# Side-chain replacements in a minibinder for D,D-heptose 1,7-bisphosphate phosphatase

The target is D,D-heptose 1,7-bisphosphate phosphatase from the Bacteroidota/Chlorobiota group.

Target sequence: MEKPKAVFFDRDGIVNFRIVGEYINLEENFRFIPDFLEVFPKIKQLGYLVILVSNQKGVGKGLMSEAELEEINNFMVRKLRELTGESFDDIFYCTDVSPETSWRLKPNPGMLLEAIEKWNIDKENSWIVGDSDKDILAGKNAGVRTVLIGLPETNQVQPDFAFPSLLEFYKILK

Starting binder sequence: MSAPGPPVTKDDLVKYEGELFQLEYEFRREGDRLRLLRFVLRTEDGELLYRDDDPPSDFADEDAIRDIIAEAIRAFLAARRR

Predicted complex (target, then binder):
Amino acid sequence: MEKPKAVFFDRDGIVNFRIVGEYINLEENFRFIPDFLEVFPKIKQLGYLVILVSNQKGVGKGLMSEAELEEINNFMVRKLRELTGESFDDIFYCTDVSPETSWRLKPNPGMLLEAIEKWNIDKENSWIVGDSDKDILAGKNAGVRTVLIGLPETNQVQPDFAFPSLLEFYKILK
Amino acid sequence: MSAPGPPVTKDDLVKYEGELFQLEYEFRREGDRLRLLRFVLRTEDGELLYRDDDPPSDFADEDAIRDIIAEAIRAFLAARRR
């Protein structure tokens, strides 16, 4: 039996729009990015698990509650199923504030490695997609392929691919 | 001193008193710091409301950039409301 392959997504800036100066703590503040809604069901149809992996420092900083985060994640899951007929296979988040003390906080690979073990994922044929250097570094540290939507923040970060949108990423998936 | 990195452009939202606005901002890496180059505020329909081509420029990370932009935008929108 072949191990399942996955696409790991960052949440803010990939699945949903950031709202600058606010944390996504209310349903009215959550907006899917249209490109994500277009490609998500197609990625599922290709046989990928789709797993969220997000830093949620706002909780660790006391700027929103974990209960509020869980309510938003539940809303997101329900709404994605309503809109596309599918939803995420799993959601990982980390509320810690410093990567120096948190193995799970990106750029550290802890959440990715946890998901890979839980689902027995074929990491060499799996992907992480994000818009920040932290996502690329987490993916490299976990041994998955890396996709940046946008450009690297530093010259030290070398994603396997960089695209202006998820639409271009989808074209290279098999 | 290292050469500056290439500019990075971000497209986000801002919320003020129940209304959403489009925010575009551009920054680049300069050594271990970030330089904010500009930001632009538009209505949800894309109409230009505010532009700052010379914002405060020296930040530790993107969170700090977003905090300063949020402060400036809220002040602008509050003044516009009057």

All structures and outcomes here are computed predictions, not laboratory measurements.

## Mutant 1: K to R at position 10

Binder K10 lies near target R18 and forms a salt bridge and a hydrogen bond with target D131. What does R do here?

Result: Predicted binding is about the same, so the starting design remains the template, the best design so far. R10 keeps the hydrogen bond to the D131 backbone but loses the salt bridge, which may be dispensable.

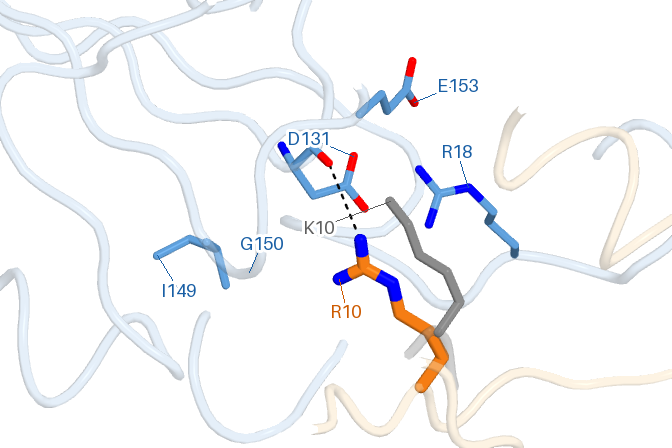
K (gray) to R (orange) at position 10, with target R18, D131 and I149 in blue. These views use one predicted model apiece and draw its polar contacts as dashes; some don't hold up in repeat predictions, and the text doesn't count them.

## Mutant 2: R to Y at position 66, A to D at position 70

On the binder's helix, R66 contacts target V20 near the like-charged R18, while A70 grazes target V20 and G21. How do Y and D fare?

Result: The ranking hardly moves, and the template stays. Y66 still meets V20, and D70 only brushes it. Removing the charge repulsion brings no evident gain in this pairing.

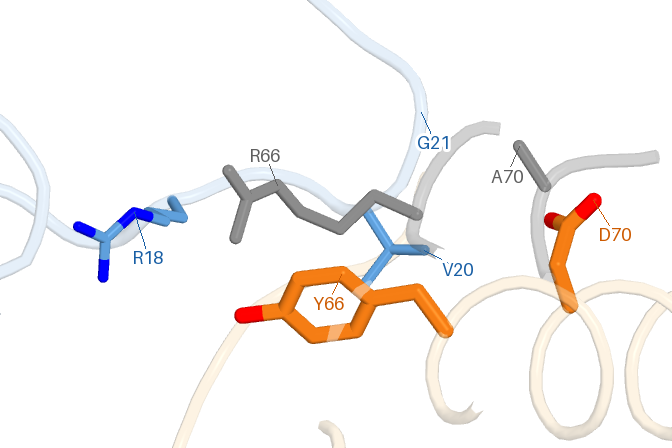
R to Y at position 66 and A to D at position 70, with target R18, V20 and G21.

## Mutant 3: A to Y at position 70, R to H at position 74

Binder A70 scarcely reaches target V20 and G21, while binder R74 forms a salt bridge with target E22. What happens with Y and H?

Result: The modelled interaction holds level, leaving the template unchanged. Y70 rests against V20, H74 has no lasting contact, and binder K10 loses its salt bridge. Gains and losses may cancel.

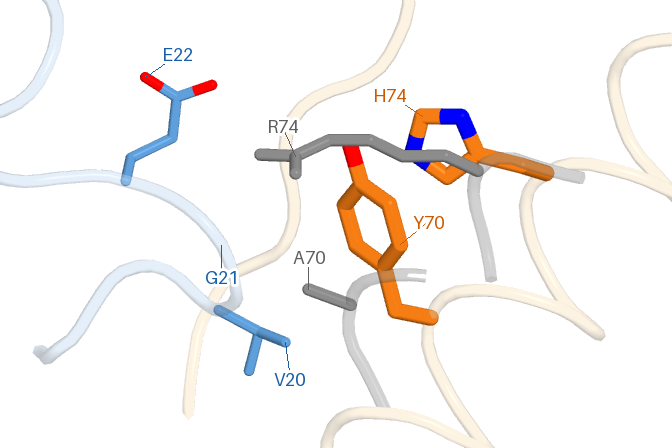
A to Y at position 70 and R to H at position 74, with target V20, G21 and E22.

## Mutant 4: V to F at position 14

V14, in the binder's first strand, only skims target I19 and V20. Does an aromatic ring make a difference?

Result: Predicted binding is stronger, and this mutant becomes the template. F14 lies against V20, probably burying more nonpolar surface. Binder D12 and R29 also gain salt bridges to target R18 and D133, respectively.

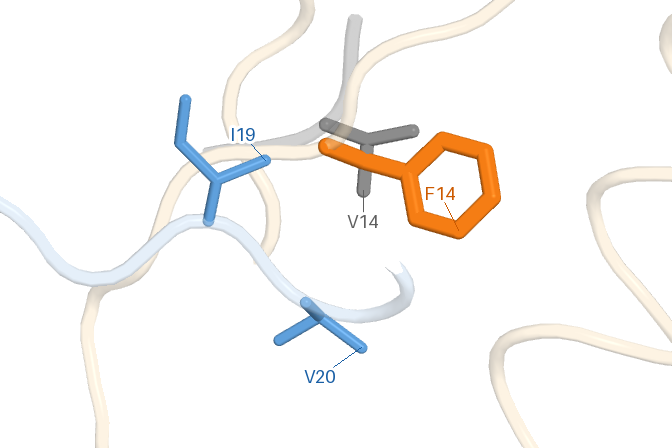
V to F at position 14, with target I19 and V20.

## Mutant 5: E to D at position 44

E44, in a binder loop, forms a salt bridge with target R31. Does a shorter acid matter?

Result: The mutant ranks about the same and is set aside. D44 keeps the bridge, so either length seems sufficient.

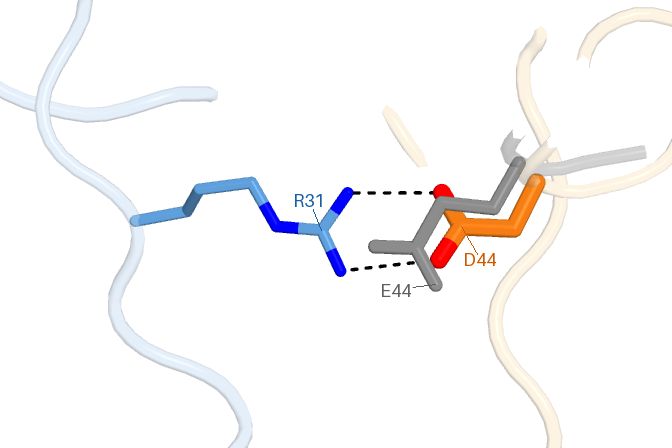
E to D at position 44, with target R31.

## Mutant 6: D to E at position 12

D12, in the binder's first strand, touches target V20 and pairs with the charge of target R18. What does extra length do?

Result: The modelled interaction gets weaker, so D12 stays. E12 retains those contacts but approaches target D131, suggesting repulsion between the acids.

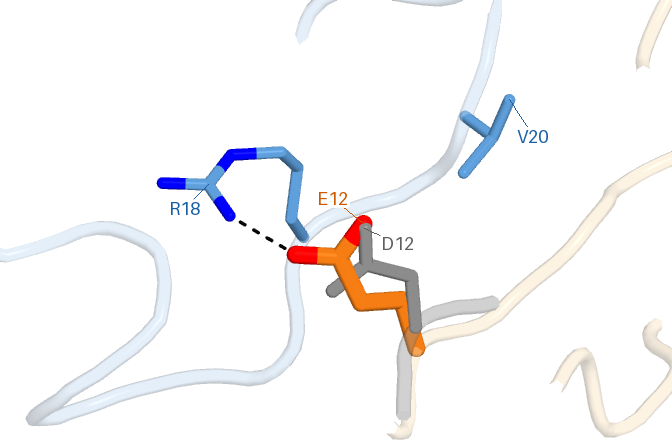
D to E at position 12, with target R18 and V20.

## Mutant 7: L to W at position 13

Binder L13 nestles against target F17 and I19, with backbone hydrogen bonds to target R18 and V20. How does the bulkier W compare?

Result: Predicted binding is essentially unchanged, and L13 stays. W13 keeps F17 and the backbone bonds but loses I19. A new backbone bond from binder K15 to target V20 may compensate.

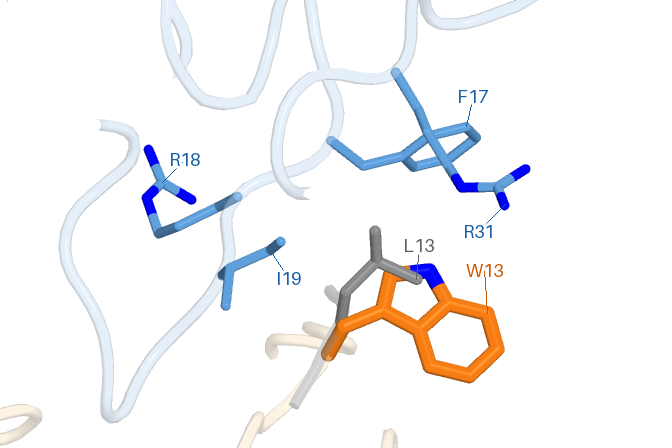
L to W at position 13, with target F17, R18, I19 and R31.

## Mutant 8: D to P at position 12

Binder D12 contacts target V20 and makes a salt bridge with target R18. What follows from placing P in the strand?

Result: This mutant ranks worse and is dropped. P12 touches both residues without the bridge, and binder K10 loses its bridge to target D131. The rigid ring may also suit the strand poorly.

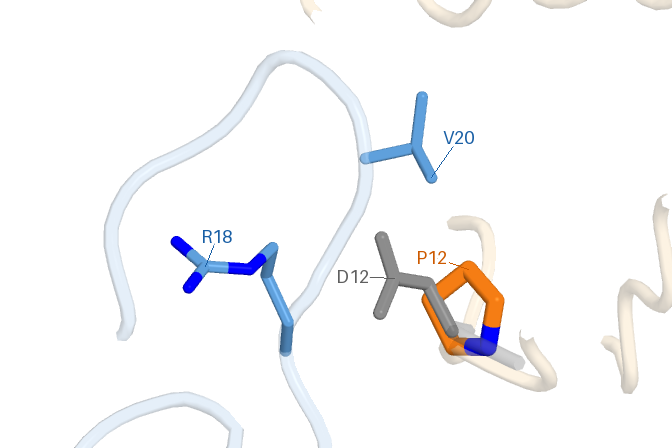
D to P at position 12, with target R18 and V20.

## Mutant 9: F to W at position 14, R to N at position 29

Binder F14 covers target V20, and R29, in the binder's second strand, pairs with target D133. What do W and N bring?

Result: The pair ranks far worse, and the template stands. The binder cannot be placed reliably, so contacts offer no explanation, and neither replacement can be singled out.

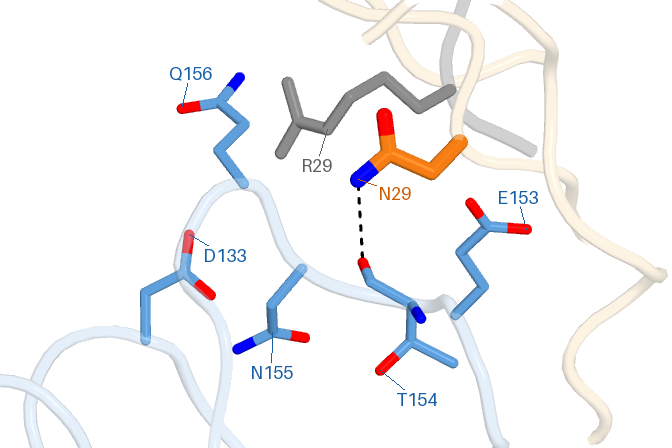
R to N at position 29, with target D133, E153, T154 and N155.

## Mutant 10: D to A at position 12, L to K at position 13

Binder D12 meets target R18 and V20, while binder L13 leans on target F17 and I19. How does the interface respond to A and K?

Result: Predicted binding is weaker, and neither replacement is kept. A12 loses the V20 contact and the R18 salt bridge, while K13 preserves its predecessor's contacts. Those losses, or a charge beside nonpolar residues, could be responsible.

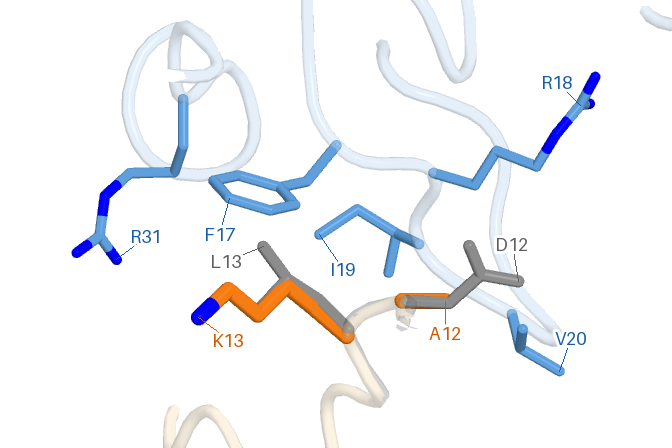
D to A at position 12 and L to K at position 13, with target F17, R18, I19 and V20.

## Mutant 11: L to N at position 13, F to L at position 14

Binder L13 and F14 together cover target F17, I19 and V20. What happens with a polar N and a smaller L?

Result: The modelled interface deteriorates sharply, so the template stays. The binder shifts, and although L14 still touches V20, N13 loses F17, I19 and the backbone bond to target R18. The replaced pair probably helps hold the strand in place.

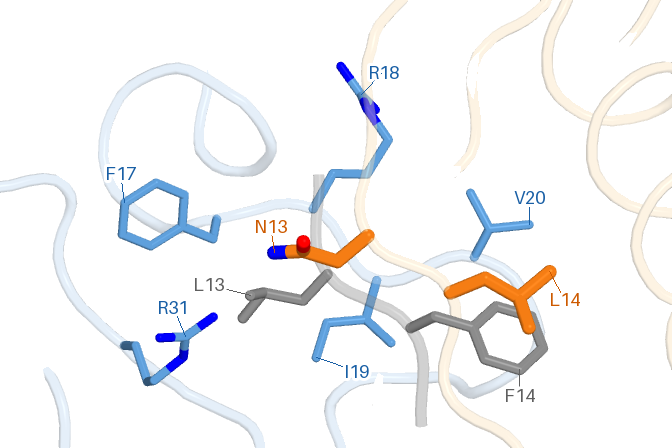
L to N at position 13 and F to L at position 14, with target F17, R18, I19 and V20.

## Mutant 12: K to A at position 15

K15, in the binder's first strand, touches target E22, forms a salt bridge with target E28 and hydrogen-bonds to target N29. What does trimming it to A do?

Result: The modelled interface improves, giving a new template. A15 makes backbone hydrogen bonds with target V20 and E22, and binder F14 reaches target G21. The small side chain likely lets the backbones draw together, outweighing the lost bridge.

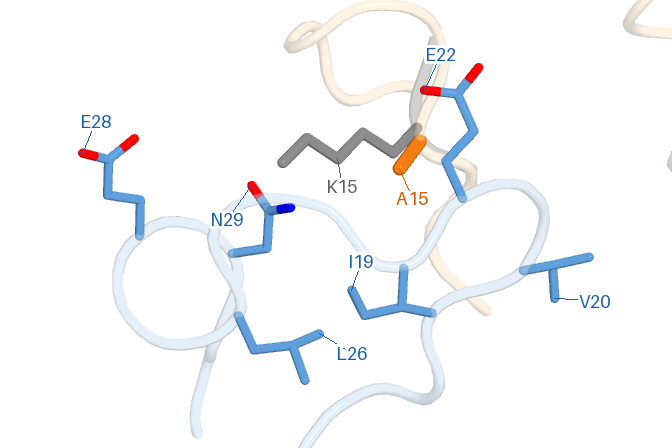
K to A at position 15, with target V20, E22, E28 and N29.

## Mutant 13: E to I at position 17

In a binder loop, the backbone of E17 hydrogen-bonds to target E22. Does its side chain matter?

Result: Predicted binding is far weaker, and E17 stays. No dependable binding geometry emerges, so contacts cannot explain the drop. Possibly the branched I disfavors the loop's shape.

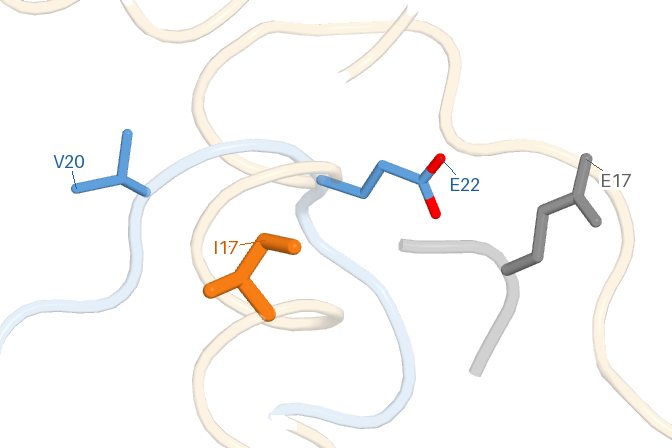
E to I at position 17, overlaid on the template's pose, with target V20 and E22.

## Mutant 14: A to L at position 70

Binder A70 makes only glancing contact with target V20. What does a longer nonpolar side chain change?

Result: The modelled interaction gets weaker, and A70 stays. L70 reaches V20, but binder L23 and R66 lose it, and R66 also loses target R18. L70 may displace these contacts, though bulk alone is an unlikely cause, since mutant 3 tolerates Y.

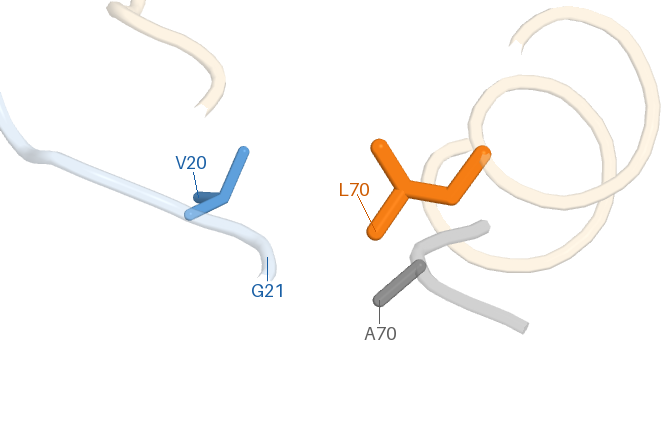
A to L at position 70, with target V20 and G21.

## Mutant 15: K to R at position 10, D to N at position 12

Binder K10 and D12 form salt bridges with target D131 and R18, respectively. How do R and N fare together?

Result: The mutant ranks better and becomes the template. Both bridges disappear, but R10 hydrogen-bonds to the backbones of target D131 and I149, and N12 still touches target R18 and V20. Binder V8, D11 and R29 gain contacts with target G150, F17 and T154, respectively. This broader fit may explain the gain. R10 alone is neutral on the starting design and N12 is untested alone, so neither earns sole credit.

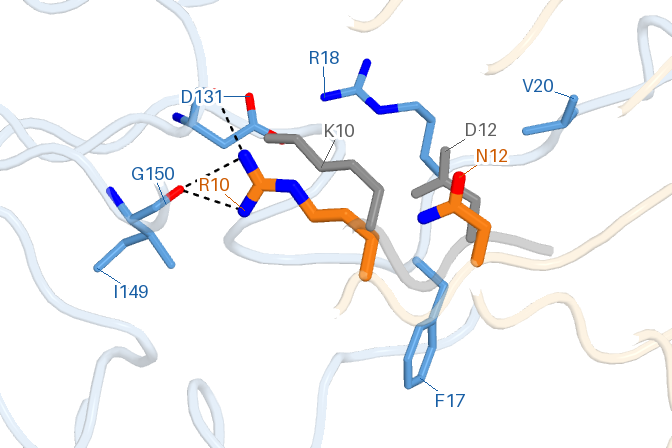
K to R at position 10 and D to N at position 12, with target R18, V20, D131 and I149.

## The final design

Mutant 15 is the overall best, carrying R10, N12, F14 and A15. It ranks far better than the start, and its interface is predicted with confidence.

Final binder sequence: MSAPGPPVTRDNLFAYEGELFQLEYEFRREGDRLRLLRFVLRTEDGELLYRDDDPPSDFADEDAIRDIIAEAIRAFLAARRR

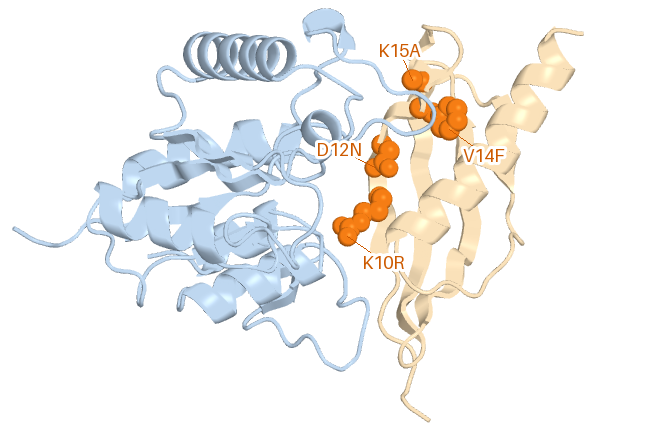
The whole final complex, with the target pale blue, the binder pale orange and the replaced side chains as orange spheres.

## What this target wants from a binder

The predictions favor a binder strand that pairs backbone to backbone with the target loop from F17 to E22. On the binder, they favor a large nonpolar residue at position 13 (L or W), F at 14 and a small A at 15. R10 with N12 is the preferred combination, despite giving up salt bridges. Around this core, binder E17 is worth keeping, either acid at 44 pairs with target R31, and A suffices at 70.

The predictions disfavor E or P at binder position 12, I at 17 and L at 70. They also disfavor the pairs A12 with K13, N13 with L14, and W14 with N29, whose individual effects are unresolved. Overall, backbone pairing and nonpolar cover of target F17, I19 and V20 appear to matter more than keeping every salt bridge.